Mutating a minibinder against a cupin domain protein

The target is a cupin type-2 domain-containing protein from Pseudomonadota. The site spans strands, loops and short helical segments, and it mixes hydrophobic side chains with charged ones.

Target sequence: MAKQATHYIWSDLPSEHLRGSITRRFVTSETVMVGEVKFRKGDTVPRHSHPNEQFTHVISGALKFAFGDEGEQEIVVGAGGIVVIPSGLPHSVEALEDTLEYDIFNPPRQDWIDPASGFLRG

The starting binder is a helical miniprotein of 68 residues: MTEREEFLKDLLELYEDFKENGDKNFEELFNKLAEKYFKSEPGAAVFDFVFFREPTLEEFKEFLDKIS

The predicted pose of the binder on its target:
């Protein structure tokens, strides 16, 4: 069979422990990645950008985003909310509460898969 | 020094400062690196690897060897 559906259970997937108390894990296809990210209250992500368009869907808790080169647009995304982050838009994040959220990226974050991939010479 | 060699040196500087000083200077040094190199290298990967993954020195050297 050339194509098949693949079933994952989040709790079975390996989880990365990142700076502070942040953890993440992900599932990816060729064109879309979904990341499960957990924050503890007070965790922060400094302003950064990436070429991937991003949707962030907050399941529980709340994240404060600041968008733009100067943080000029601020949005608090609480449970049930979703924010769409265009390709290349700088953003920073502060967890106002312990937060569970799902990120959707198009294209997939190759740097999450293999950090060296964008730097390899061949 | 080639642009790649210069990038690797600046990346090492960012890593060393981050390990010694935490995120005290990270945004400034990352922005300088990004302004100089993002046109030719993926900036998000640097941010994720150095800042979020918090590699050990051994892991960082392995990464540098891989991309050198």
């Amino acid at each position: 069979m050339a194509k098949q559906a693949t079933h994952y259970i989040w709790s079975d997937l390996p989880s990365e422990h990142l700076r502070g108390s942040i953890t993440r894990r992900f599932v990816t296809s060729e064109t879309v990645m979904v990341g499960e990210v957990k924050f503890r209250k007070g965790d922060t992500v400094p302003r950064h950008s990436h070429p991937n368009e991003q949707f962030t869907h907050v399941i529980s808790g709340a994240l404060k985003f600041a968008f733009g080169d100067e943080g000029e647009q601020e949005i608090v995304v609480g449970a049930g909310g979703i924010v769409v982050i265009p390709s290349g838009l700088p953003h920073s994040v502060e967890a106002l509460e312990d937060t569970l959220e799902y990120d959707i990226f198009n294209p997939p974050r190759q740097d999450w898969i293999d950090p060296a991939s964008g730097f390899l010479r061949g | 020094m080639t642009e790649r060699e210069e990038f690797l040196k600046d990346l090492l500087e960012l890593y060393e400062d981050f390990k010694e000083n935490g995120d005290k200077n990270f945004e400034e040094l990352f922005n300088k690196l990004a302004e100089k190199y993002f046109k030719s290298e993926p900036g998000a990967a640097v941010f994720d690897f150095v800042f979020f993954r918090e590699p050990t020195l051994e892991e960082f050297k392995e990464f540098l060897d891989k991309i050198s």

All structures here are predicted, and each outcome reflects a computed assessment of the interface rather than a measurement.

At the start, the binder's third helix supplies most of the contacts. Its F47, F51 and F52 lie against a patch that includes target L18, R19, P46 and H48, while D48 and R53 form salt bridges with target R24 and E16, respectively. Side chains from the first, third and fourth helices gather around target F119. Each variant is made from, and compared with, the working design, meaning the best design so far.

F47H/I67Y underperforms in silico. Beforehand, F47 rests on target P46 and H48, and I67, in the fourth helix, on target A116 and F119. The variant cannot be placed reliably, so its contacts are unknown. A more polar ring at 47 or a bulkier group at 67 may suit these surfaces poorly.

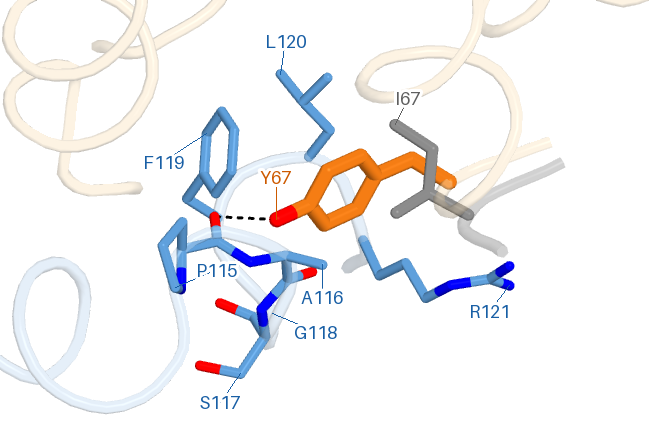
I67Y beside target A116 and F119, with the old side chain in gray, the new one in orange and target residues in blue. Each close-up shows one of several predicted models, with close polar atoms joined by dashes; only those that persist from model to model count as bonds in the text.

F38Y/F51Y ranks higher and becomes the working design. Loop residue F38 has no steady contact, whereas Y38 lies against target R47, D69 and P90, hydrogen bonds to that aspartate, and makes backbone hydrogen bonds with target S49. Y51 keeps the packing on target R19 and P46 and adds a backbone hydrogen bond to the arginine. The newly anchored loop is a plausible source of the gain, although the two mutations are not separated.

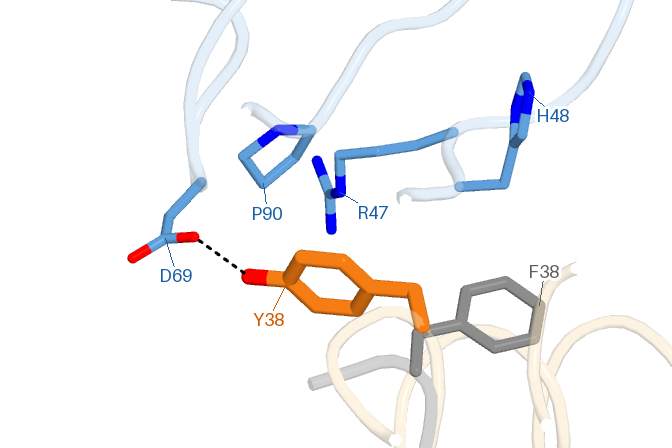
F38Y near target R47, D69 and P90, with the old binder laid onto the new pose.

Y38R/F47W/F52Y ranks lower. It replaces the new loop tyrosine, enlarges F47, which now only grazes the target, and adds a hydroxyl where F52 meets target L18, V45 and P46. An arginine beside target R47 could be repelled, but without a dependable model of the complex this remains a guess.

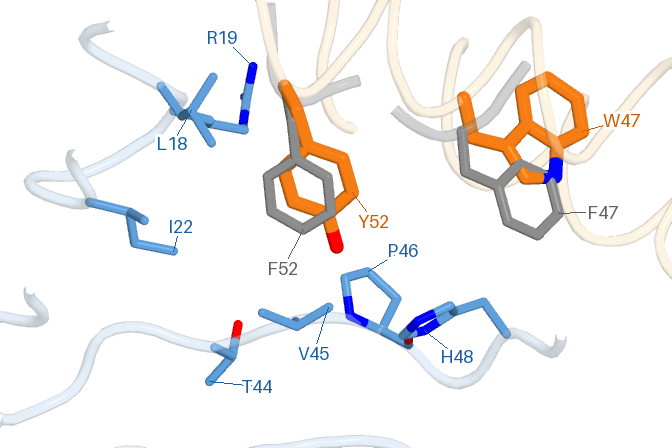
F52Y and F47W with target L18, V45, P46 and H48.

K39Y/R53V underperforms by a wide margin. In the working design, K39 pairs with target D69, while R53 pairs with target E16 and hydrogen bonds to the backbone of target D111 and W112. Both positive charges disappear, and valine is also a poor helix former. The variant's placement is uncertain, and neither mutation can be singled out.

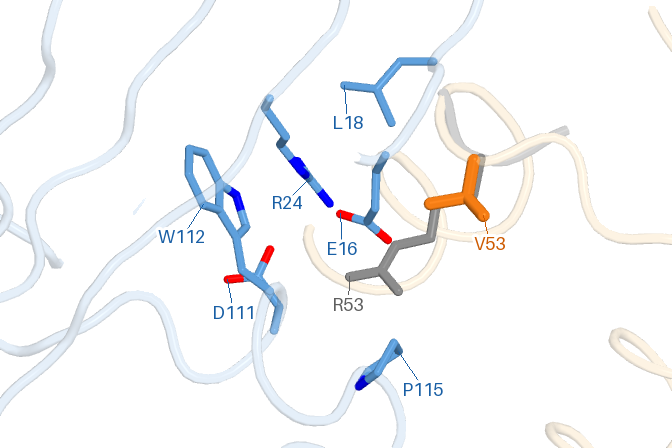
R53V among target E16, R24, D111 and W112.

A44S/A45N/E54D also ranks far lower. The two alanines sit near target D111, and E54 forms a salt bridge with target R19. No trustworthy arrangement emerges for the variant. Polar groups may be costly to bury at 44 and 45, or the shorter aspartate may reach the arginine less well.

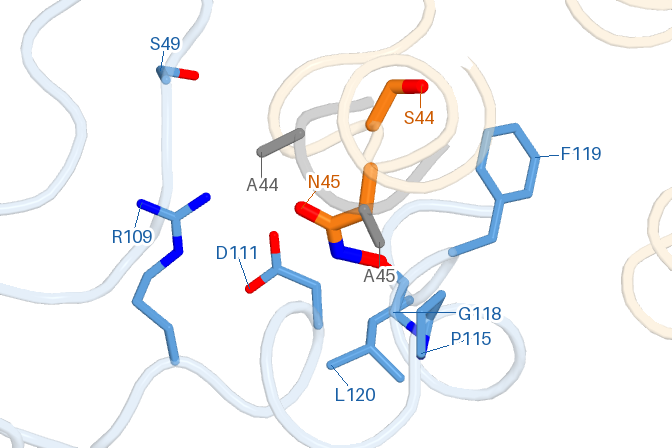
A45N and A44S near target S49, D111 and F119.

P42Y/F52M strongly outperforms the working design in silico, and both mutations are carried forward. Y42 contacts target F119, as the proline does. M52 retains the backbone hydrogen bond with target R19 but gives up the ring's packing on target L18, V45 and P46. These contacts do not explain so large a gain. An aromatic partner for target F119, or a more flexible side chain at 52, might let the helix settle better.

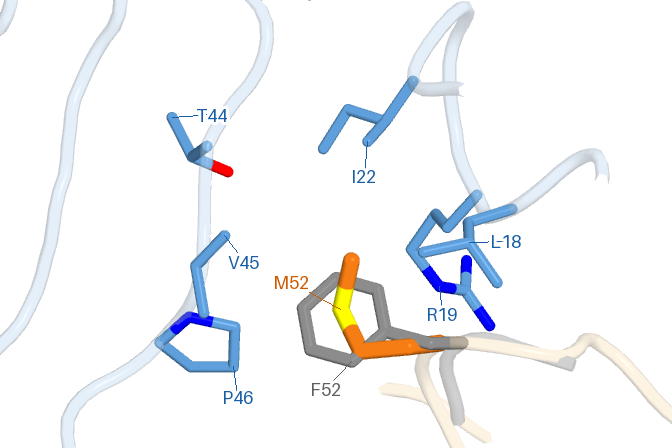
F52M beside target L18, R19, V45 and P46.

N31L/F47L/D65E ranks higher and is kept. In the second helix, L31 reaches target P46, where N31 makes no lasting contact. L47 covers target P46 and H48 as the phenylalanine does, and position 65 stays off the interface. Surrounding the proline ring with aliphatic side chains is a likely benefit.

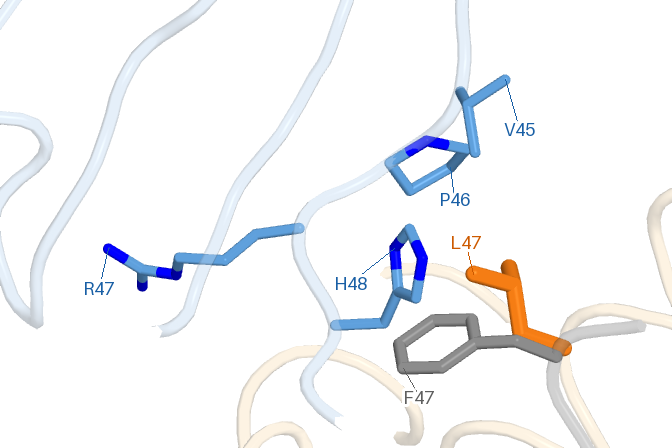
F47L against target P46 and H48.

Y42W outperforms its parent and joins the working design. Tryptophan preserves the packing on target F119 and adds a hydrogen bond to the backbone of target G118. Because this is a single mutation, the credit is clear. The reason may be that indole offers both a broad nonpolar face and a hydrogen bond donor.

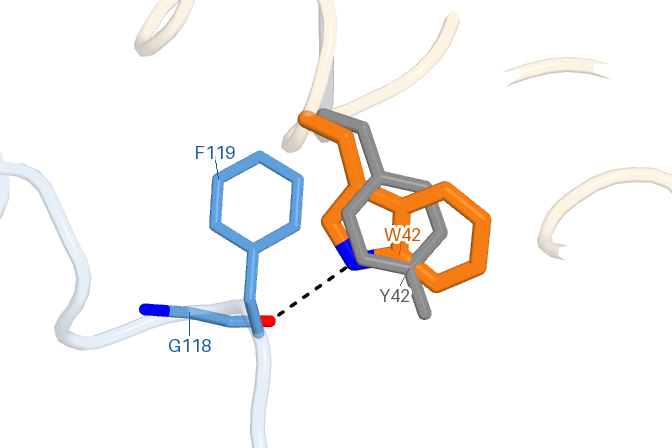
Y42W next to target G118 and F119.

With Y51Q, the design ranks far lower. Glutamine still touches target R19 but loses the tyrosine's contact with target P46. Binder L31 also leaves that proline, and E54 loses its salt bridge to target R19. A ring spanning both target residues appears to organize this part of the interface.

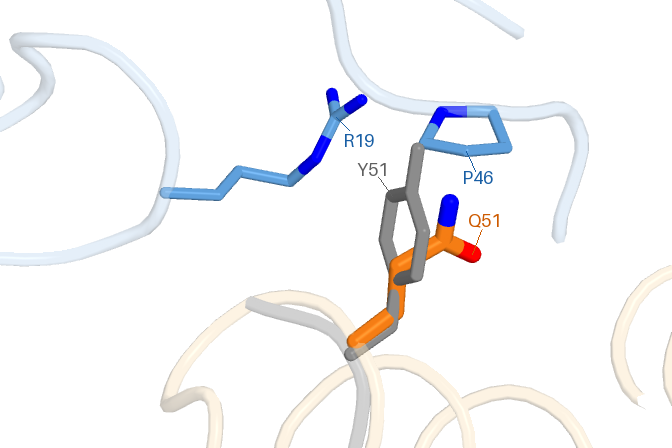
Y51Q with target R19 and P46.

E41L/Y51F underperforms. F51 keeps the tyrosine's contacts, including the backbone hydrogen bond, while L41 only brushes target P51, from a position that previously has no steady partner. The contacts leave the decline unexplained, and either the missing hydroxyl or a largely exposed leucine could be responsible.

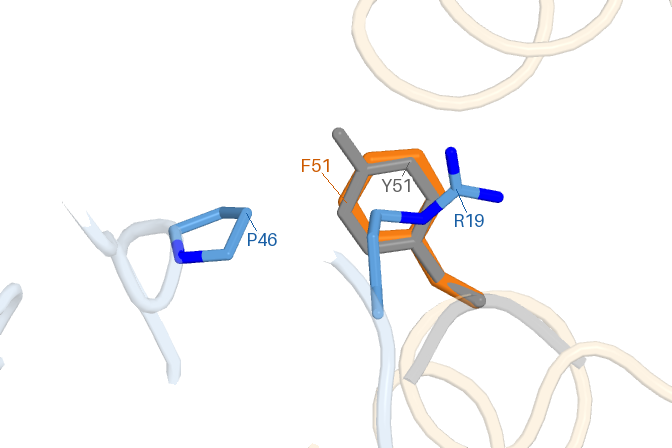
Y51F with target R19 and P46.

A44E ranks lower as well. Alanine rests on target H50, and glutamate extends this to target H48 and R109, forming a salt bridge with the arginine. It also comes close to the negative charge of target D111. Repulsion, or the cost of stripping water from a carboxylate, may outweigh the new pairing. Extra contacts do not guarantee a better prediction.

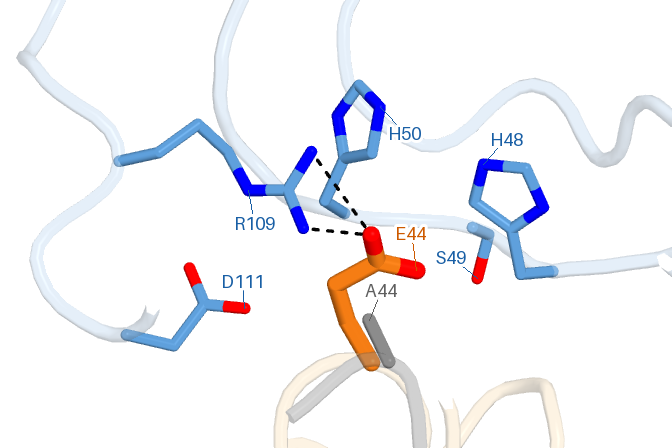
A44E among target H48, H50, R109 and D111.

R53Q/K66Y/I67M underperforms badly in silico. Q53 loses the arginine's salt bridge and hydrogen bonds, keeping only glancing contacts. In the fourth helix, Y66 adds target L120 to the lysine's contact with target A116, while M67 holds target F119 but lets go of that alanine. This variant alone cannot show which change matters.

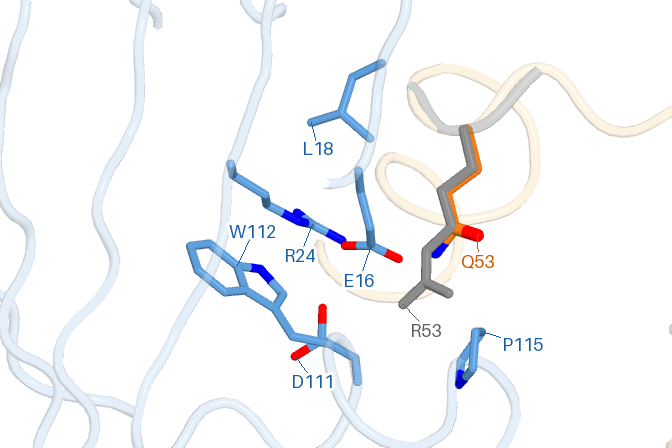
R53Q, from the triple mutant, near target E16, D111 and W112.

R53Q alone ranks about level with the working design, which retains R53. Glutamine rests on target L18 and again lacks the bonds to target E16, D111 and W112. Those bonds seem dispensable, perhaps because removing the arginine also relieves repulsion from target R24. The preceding drop therefore points to K66Y, I67M or a combined effect.

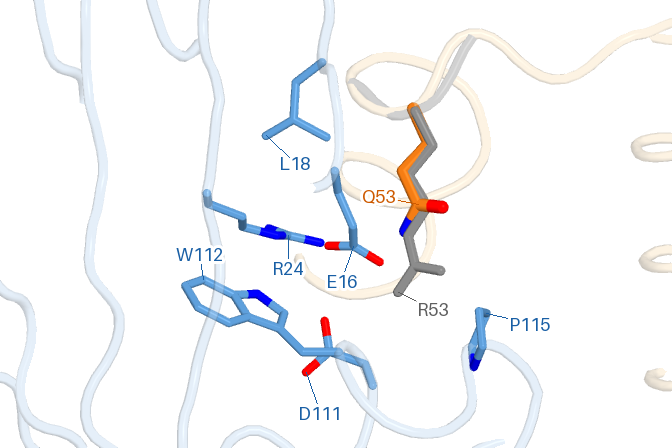
R53Q as a single mutation, near target E16, L18 and R24.

Y38W/Y51W/R53E ranks far lower. W38 keeps the tyrosine's packing but loses the hydrogen bonds with target S49 and D69. W51 preserves its position's contacts, although L31 slips off target P46. E53 pairs with target R24 but now faces a like charge in target E16. The loss of the loop's hydrogen bonds is one reasonable suspect among several.

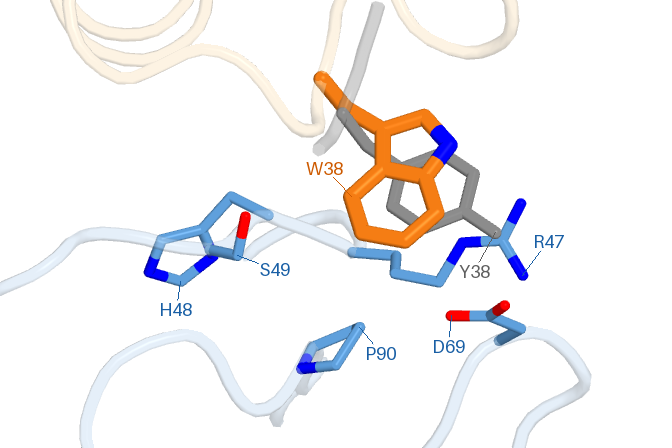
Y38W beside target R47, S49, D69 and P90.

The reversion L47F underperforms. Leucine sits against target P46 and H48, whereas the restored ring only skims the histidine, and contacts around target F119 shift too. Leucine seems the better shape here, which suggests that it contributes to the earlier gain from N31L/F47L/D65E.

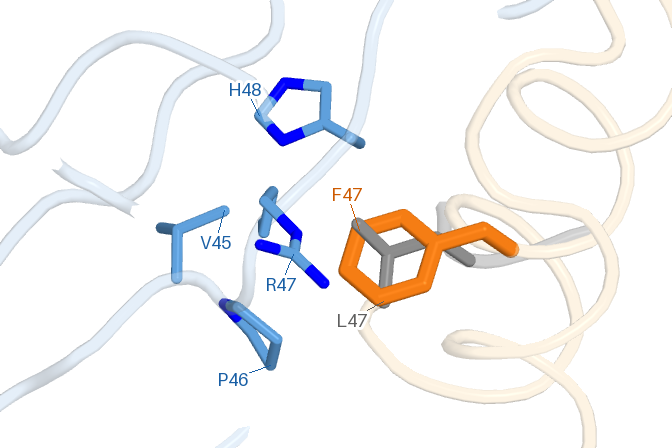
L47F near target P46 and H48.

A45I/E54Q ranks higher and is adopted. Where alanine touches only target D111, isoleucine also reaches target G118 and F119. Q54 stays against target R19 without the salt bridge, so that charge pair is not essential in this setting. Fuller hydrophobic packing at 45 may account for the gain, though neither mutation is tested alone.

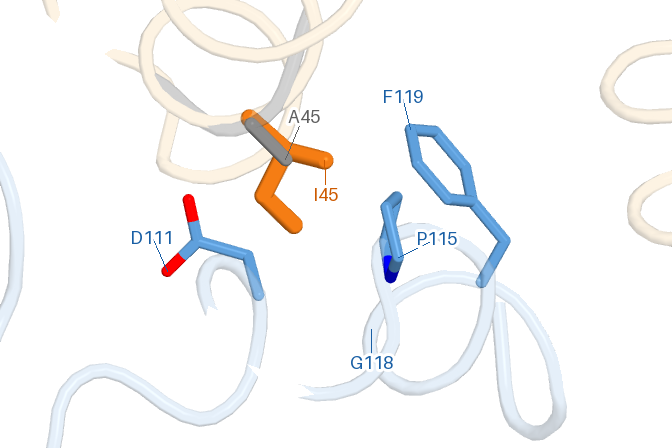
A45I with target D111, G118 and F119.

This working design is the best overall, ranking far higher than the start, with a confidently predicted interface. It carries N31L/F38Y/P42W/A45I/F47L/F51Y/F52M/E54Q/D65E.

Final sequence: MTEREEFLKDLLELYEDFKENGDKNFEELFLKLAEKYYKSEWGAIVLDFVYMRQPTLEEFKEFLEKIS

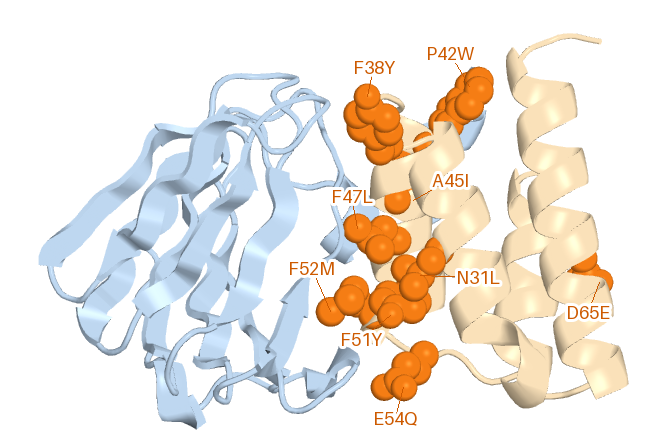
The final complex, with the target in pale blue, the binder in pale orange and side chains that differ from the start as orange spheres.

For this target, the predictions favor a binder that covers two nonpolar patches and anchors a loop. Around target F119, they favor tryptophan at binder position 42 and, less certainly, isoleucine at 45, supported by F7, F63 and I67. The W42 hydrogen bond is absent from the final model, so packing is its more consistent feature. Around target R19, P46 and H48, they favor an aromatic ring at 51, with tyrosine in the best designs, and leucine over phenylalanine at 47. Binder L31 and M52 belong to this patch too, though each arrives with other mutations. The same caveat applies to Y38, whose packing and hydrogen bonds hold the loop against target S49 and D69.

The salt bridges from binder positions 53 and 54 appear optional. The predictions disfavor glutamine at 51 and glutamate in place of the small A44, and combined mutations suggest caution about replacing Y38, making 45 polar, or changing K66 and I67 together.